A strand surface rich in arginine and lysine, with aromatic rings close by, poses a mixed chemical problem. A binder has to accommodate positive charges, offer partners to backbone groups and cover greasy surfaces, all within a small area. Such was this site on a putative transcriptional regulator of the PadR family, and the binder facing it was a miniprotein of 63 residues.

The target had this sequence: MGMNDRGESLSPAGALPLLILRVLQSESLHGYAIAQRIHLLSREVLAVEEGLLYPTLQKMLRKGWVEAEWGISETNRKVRFYRLTRPGRAHLDQELASYGRITKAIQEVLRTA

The starting binder had this one: MTEKEKRLLEIVFEMIKKKGFFSLDVALEEMAKETGLTEKEVNKTLNENKDEIEEYALKKYGQ

Modelled complex:
Amino acid sequence: MGMNDRGESLSPAGALPLLILRVLQSESLHGYAIAQRIHLLSREVLAVEEGLLYPTLQKMLRKGWVEAEWGISETNRKVRFYRLTRPGRAHLDQELASYGRITKAIQEVLRTA
Amino acid sequence: MTEKEKRLLEIVFEMIKKKGFFSLDVALEEMAKETGLTEKEVNKTLNENKDEIEEYALKKYGQ
Repeated sequence: MGMNDRGESLSPAGALPLLILRVLQSESLHGYAIAQRIHLLSREVLAVEEGLLYPTLQKMLRKGWVEAEWGISETNRKVRFYRLTRPGRAHLDQELASYGRITKAIQEVLRTA
Repeated sequence: MTEKEKRLLEIVFEMIKKKGFFSLDVALEEMAKETGLTEKEVNKTLNENKDEIEEYALKKYGQ
């Protein structure tokens, strides 16, 4: 059961929707800011490419996890700001619990194998 | 709509064609200089034509 739901959660690309939801939890951000936030919080390990970021955001918009609106950035640019929806928040909570379970399970295998 | 406003929308549509709608990023100062509109007019025109811009993007990206 859980293995079918977790096929992509172990790679950076598979975790990207989770990371996006997480950084949007406290504020709306435009795409560049989302990528910067992920990079900063990962201590510069995760550099999210535009070619992965925006297709992922598009998919998340279609699923209703985020919504977008025009806004003016701090650098005087008209951009799309993304914000977490109520379904997106529910999905974030679910994925955080699942990711914790998966991570713990992997650590158990690695420790005891 | 004015010729300057038409010029603005043409540029925005070309940006969408080249880089995509979801990454769309319009530098207000540069766009104002390019079109002859003020920055306020650029922002206003984009807001007023939001639906047309989104419809164009939808046709190009078919989602």

Every structure here, and every effect on binding, came from computation rather than from experiment.

In the starting model, a binder loop stretched from the target's helical Y54 and Q58 to its strand residues, including W70 and the run from N76 to Y82. The binder's second helix began beside the target's I72 and N76, and its third helix met N76, K78 and W70. Each mutant was built on the running best, initially this starting design, and compared with it.

Following S to A at position 23, the target was predicted to be bound about as well as by the running best. This loop serine had rested against the target's Y54, and alanine did the same, while the binder's F21 picked up a contact with the target's W70. The hydroxyl seemed dispensable, but removing it brought no clear gain, and the substitution was not kept.

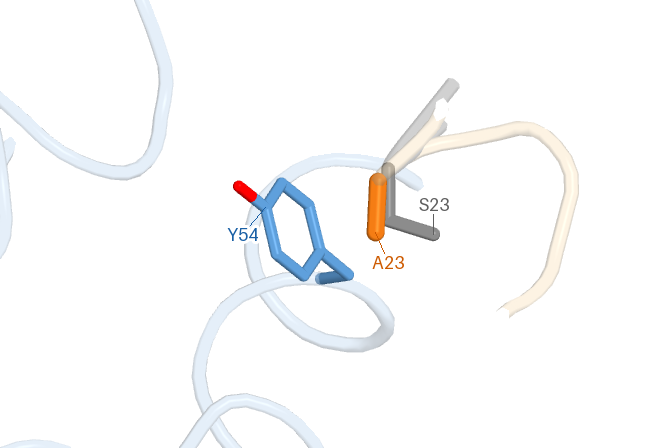
S to A at binder position 23 beside the target's Y54, with the old side chain in gray, the new one in orange and target residues in blue. In every panel, a dashed line is a polar contact in that particular model; the text follows the consensus of the predictions, so the two can differ.

With V to Q at position 26 and L to W at position 46, predicted affinity dropped steeply. V26, in the loop, had formed a backbone-to-backbone hydrogen bond with the target's K78, and L46, in the third helix, had leaned on that same lysine. The mutant could not be placed reliably on the target. A polar glutamine or a bulky indole might have disturbed the fit around K78, but their effects could not be separated.

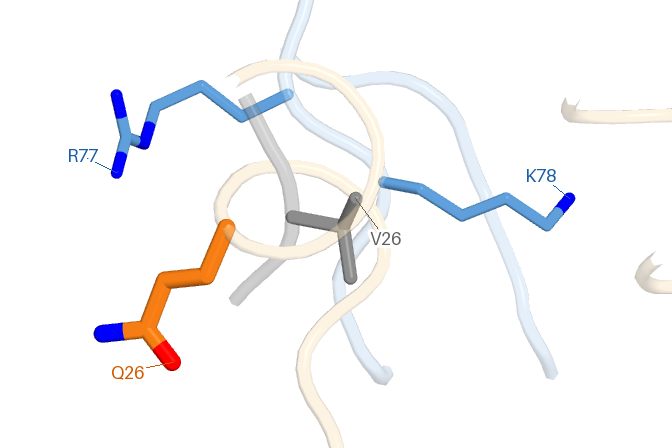
V to Q at position 26, laid onto the earlier design's pose, with the target's R77 and K78.

Versus the running best, the mutant with F to L at position 21 was probably an equally good binder, by the calculation. Leucine took over the ring's contact with the target's R80, and the binder's E54 gained a salt bridge to that arginine. An aromatic ring was apparently unnecessary at this loop position, though the new ion pair did not translate into an advantage. Phenylalanine stayed.

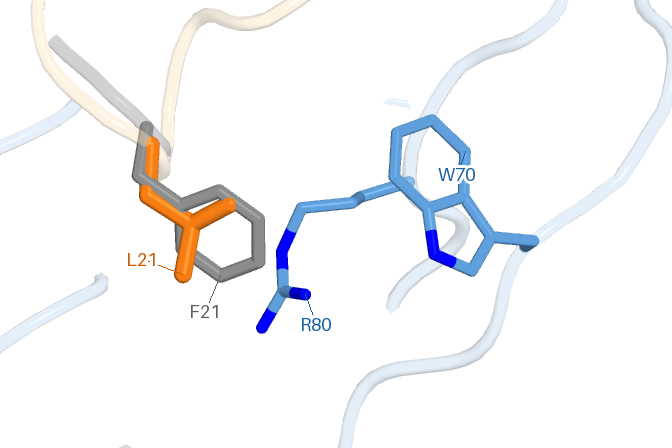
F to L at position 21, with the target's W70 and R80.

After E to V at position 29 and L to E at position 46, the target was expected to be bound far more weakly. E29, in the second helix, had only grazed the target's N76, whereas L46 had lain against K78. No dependable complex emerged. Glutamate beside lysine sounds attractive, but much of a lysine is hydrocarbon, and leucine may have suited that stem better. With both positions changed, this remained a conjecture.

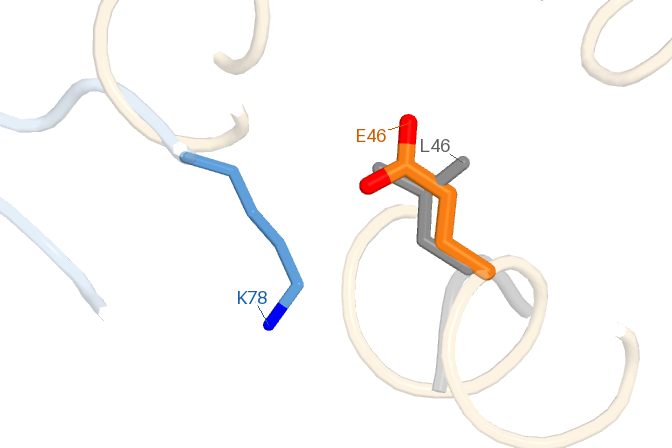
L to E at position 46, laid onto the earlier design's pose, with the target's K78.

For F to L at position 21 together with L to Q at position 24, computed affinity fell sharply, and the binding geometry became uncertain. Since leucine at 21 had been tolerated alone, suspicion fell on position 24. That loop leucine had covered the target's W70, and a polar amide would plausibly be a poorer cover for an indole ring.

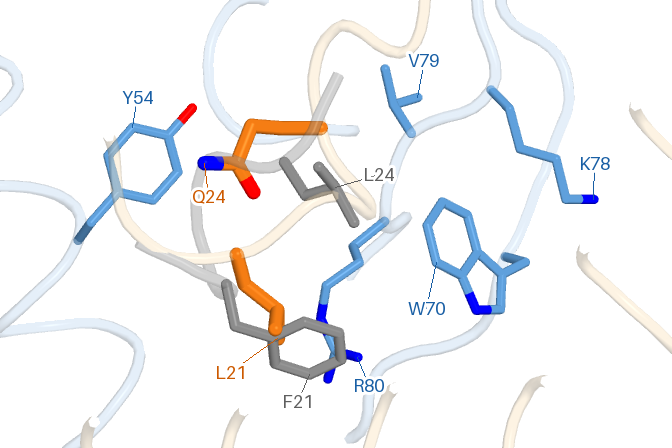
L to Q at position 24 and F to L at position 21, laid onto the earlier design's pose, with target residues including W70 and R80.

Against the running best, the mutant with N to V at position 47 was the weaker binder in prediction. The asparagine, on the third helix, had hydrogen-bonded to the target's K78. Valine has no side-chain acceptor to offer an ammonium group and is also less comfortable in a helix. Either could have mattered, although the modelled arrangement was too doubtful to show which.

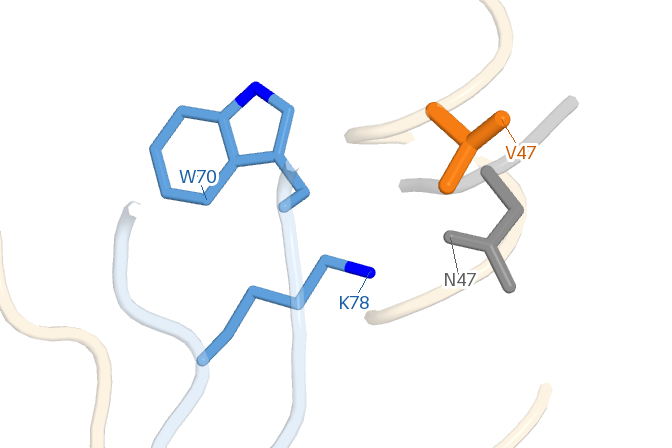
N to V at position 47, with the target's W70 and K78.

Following E to R at position 39, the target was predicted to be held much less tightly. This third-helix glutamate had made a hydrogen bond to the target's N76, and with arginine there was no trustworthy placement. The substitution probably removed a useful acceptor while bringing positive charge toward an already basic surface. The starting design remained the running best.

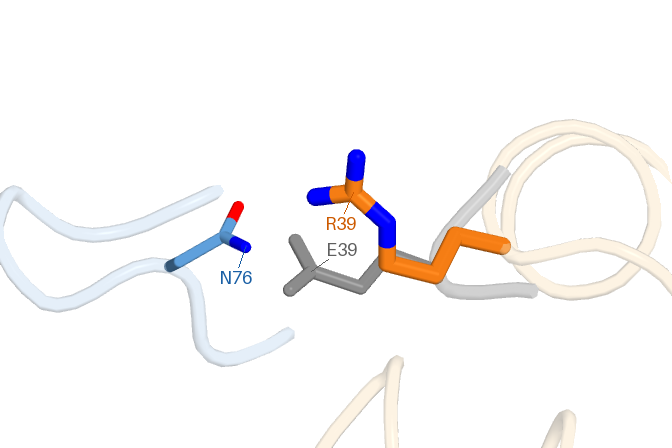
E to R at position 39, with the target's N76.

With D to S at position 25, predicted affinity rose. The loop aspartate had touched the target's R77 and V79 and formed a salt bridge with R77. Serine gave up those contacts for hydrogen bonds to R77, including one through the backbone, and the binder's F21 also reached the target's W70. A small hydroxyl may have let the loop settle better against the strand, with less cost in shedding water than a carboxylate. This mutant became the running best.

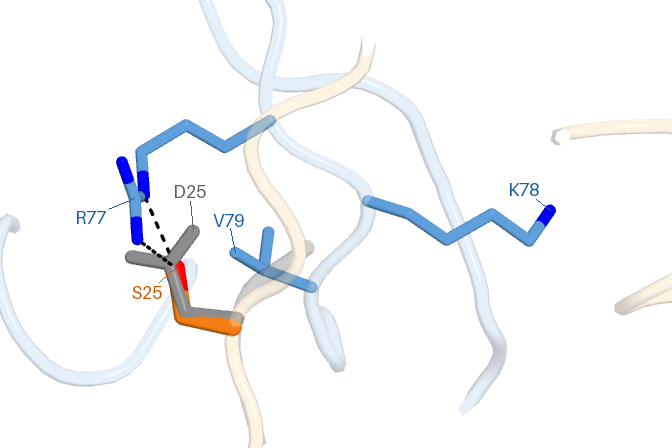
D to S at position 25, with the target's R77, K78 and V79.

Beside that new running best, the mutant with S to E at position 25 and V to E at position 26 was computed to be a far weaker binder. Serine had hydrogen-bonded to the target's R77, and valine's backbone had paired with K78. The glutamates yielded no convincing complex, despite their basic neighbours. Opposite charge was evidently not enough, perhaps because these longer side chains interfered with the loop's close approach.

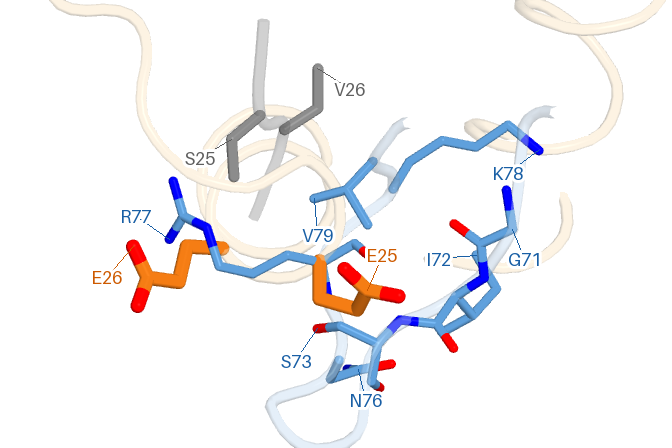
S to E at position 25 and V to E at position 26, laid onto the earlier design's pose, with target residues including R77, K78 and V79.

After F to Q at position 22, the target was expected to be bound far less well. The loop phenylalanine had nestled against the target's Y54, Q58 and L61, while its backbone hydrogen-bonded to Y82. The glutamine mutant found no reliable position. A flexible, polar side chain was presumably a poor match for this largely nonpolar patch.

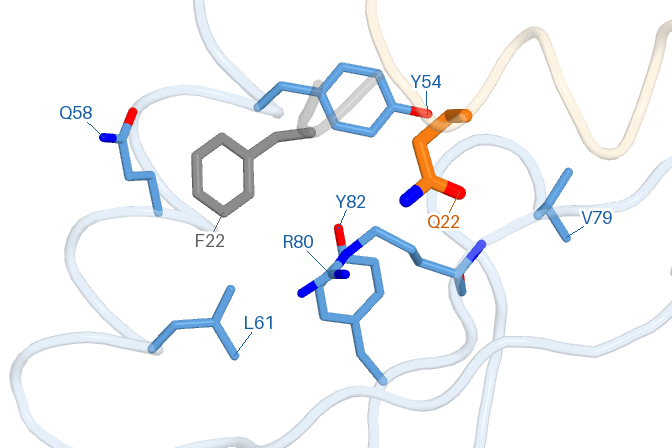
F to Q at position 22, laid onto the earlier design's pose, with target residues including Y54, Q58, L61 and Y82.

For F to P at position 22 combined with A to P at position 27, computed affinity went up. P22 kept the contact with the target's Y54 and the backbone hydrogen bond to Y82, though in this model it no longer reached Q58 or L61. A27 had merely brushed the target's N76 and R77, whereas P27 lay against R77. Proline is nonpolar and restricts the backbone, so the pair may have held the loop in a useful shape. Neither could be credited alone, and both were carried forward.

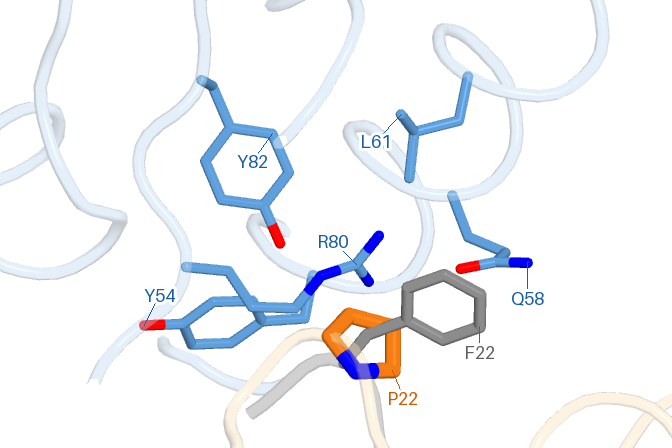
F to P at position 22, with target residues including Y54, Q58, L61 and Y82.

Versus the running best, the mutant with N to M at position 43 was predicted to be much the weaker binder. This third-helix asparagine had hydrogen-bonded to the target's K78, and methionine left the complex poorly defined. As at position 47, replacing a polar partner of that lysine with a nonpolar one was costly, suggesting that its charged tip needed oxygen acceptors.

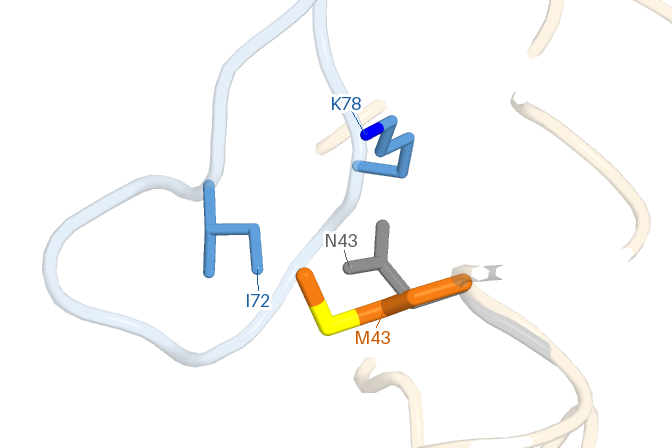
N to M at position 43, laid onto the earlier design's pose, with the target's I72 and K78.

Following P to R at position 22 and V to L at position 26, the target was bound less well in the model. Arginine still touched the target's Y54, but the backbone hydrogen bond to Y82 disappeared. Leucine preserved the backbone pairing with the target's K78 and added a side-chain contact there. The lost bond and a looser loop were plausible causes, though leucine could not be cleared.

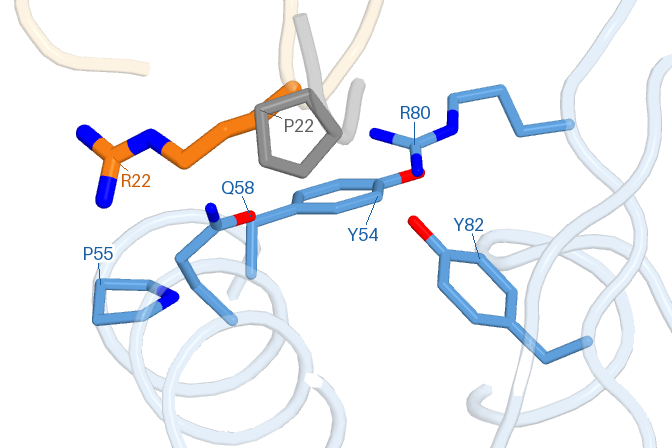
P to R at position 22, with target residues including Y54, Q58 and Y82.

With S to A at position 23, now in the proline-containing loop, predicted affinity stayed about level. Alanine again sat against the target's Y54 just as serine had. Either small residue seemed adequate there, and the running best was unchanged.

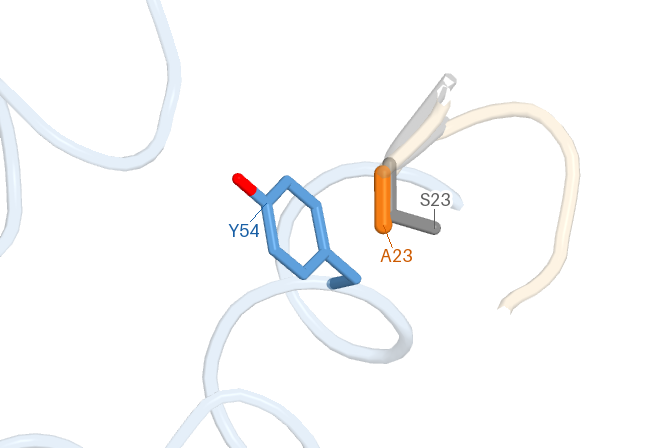
S to A at position 23, with the target's Y54.

Compared with the running best, the mutant with F to L at position 21 was this time the stronger binder in prediction. Leucine retained the contacts with the target's W70 and R80. In the binder's third helix, I53 now met W70, and E54 gained a hydrogen bond to W70 and a salt bridge with R80. The smaller side chain may have let that helix draw closer. The same substitution had been neutral in the starting design, so its value seemed to depend on the remodelled loop. It was kept.

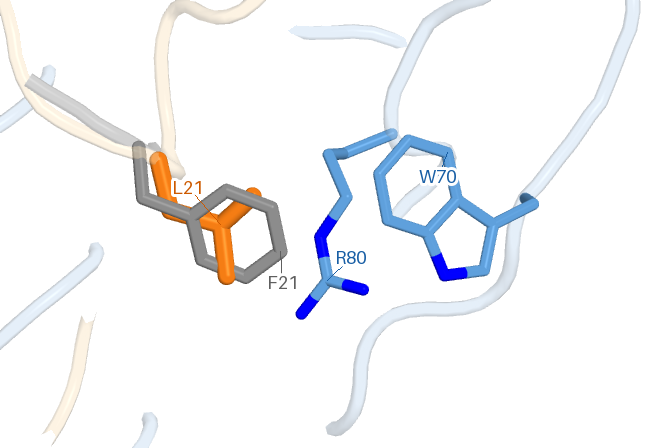
F to L at position 21, with the target's W70 and R80.

After K to R at position 50, the target was expected to be bound about as well as before. Both side chains reached from the third helix to lie against the target's W70. Each offers a long stem and a positive tip, which can suit an aromatic ring, and the guanidinium added no evident benefit. Lysine was retained.

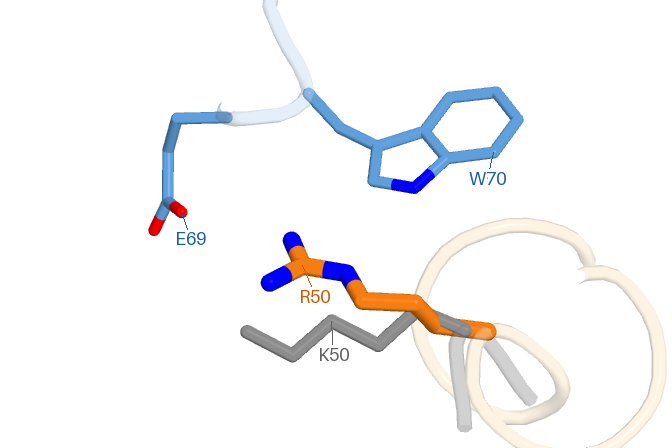
K to R at position 50, with the target's E69 and W70.

For S to A at position 23 along with N to D at position 47, computed affinity increased. Alanine maintained the contact with the target's Y54, while aspartate turned the hydrogen bond to the target's K78 into a salt bridge. Alanine alone had been neutral in earlier backgrounds, so aspartate was the likelier source of the gain, although it was never tested alone. It kept asparagine's shape and added a complementary charge. Both substitutions entered the running best.

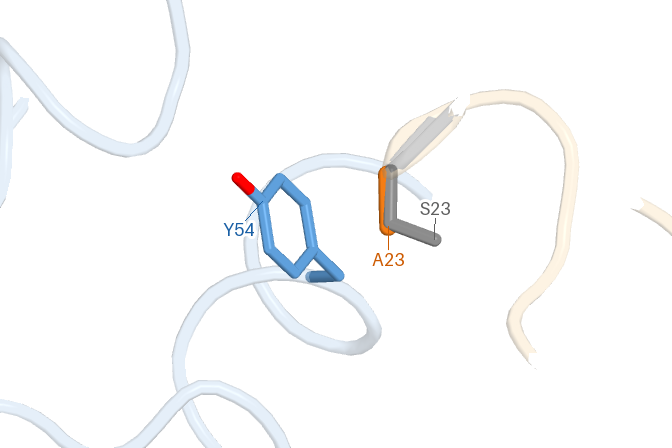
S to A at position 23, with the target's Y54.

Versus the running best, the mutant with A to W at position 23 was predicted to be a far weaker binder. Alanine had rested on the target's Y54. Tryptophan instead touched the target's Y32, A35, E50 and L53, and hydrogen-bonded to the backbone of E50. The binder's L21 moved against Y54, while P22 gained contacts with the target's G31 and L57 but lost its hydrogen bond to Y82. The large ring appeared to have pulled the loop out of its seat, and the new contacts did not compensate.

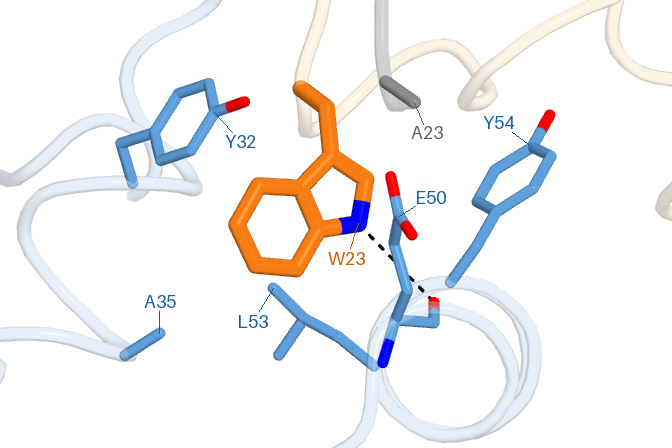
A to W at position 23, with the target's Y32, A35, E50, L53 and Y54.

The best design overall was therefore the one carrying L21, P22, A23, S25, P27 and D47. It was predicted to bind far better than the starting design, with a confidently modelled interface. In that model, the binder's K19 also formed a salt bridge with the target's E50, and P22 rested against the target's Q58.

Its sequence was: MTEKEKRLLEIVFEMIKKKGLPALSVPLEEMAKETGLTEKEVNKTLDENKDEIEEYALKKYGQ

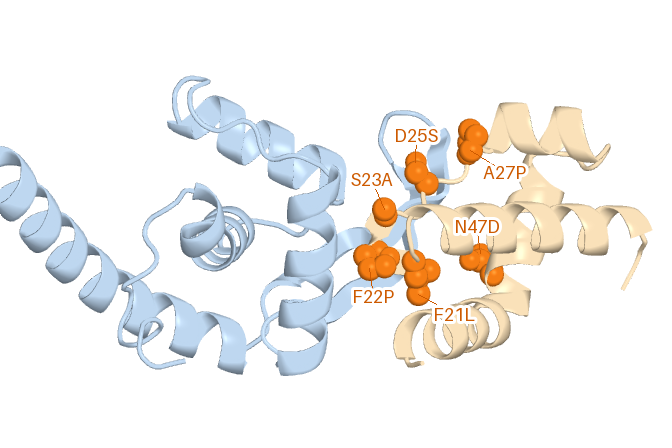
The whole final complex, with the target in pale blue, the binder in pale orange and the side chains that differ from the start as orange spheres.

What the predictions favored against this target was a compact loop, anchored by backbone hydrogen bonds from binder positions 22, 25, 26 and 28 to the target's Y82, R77, K78 and N76. They favored leucine at 21 once the loop was remodelled, prolines at 22 and 27 as a pair, a small residue at 23 beside Y54, and serine at 25 beside R77. The target's W70 was covered by the binder's L21, L24, I53 and either lysine or arginine at 50, with the binder's E54 linking W70 and R80. The target's K78 seemed to want both a nonpolar neighbour, L46, and oxygen partners, N43 and D47, while its N76 was served by the binder's E39.

The predictions argued against bulk at 23, glutamine at 22, nonpolar residues at 43 or 47, and charge reversal at 39. Less certainly, because the substitutions came in pairs, they discouraged arginine at 22, glutamine at 24, glutamate at 25, and replacing V26 or L46. Across this basic surface, they favored negative charge where it fitted an existing contact, and a well-seated loop over a longer roll of contacts.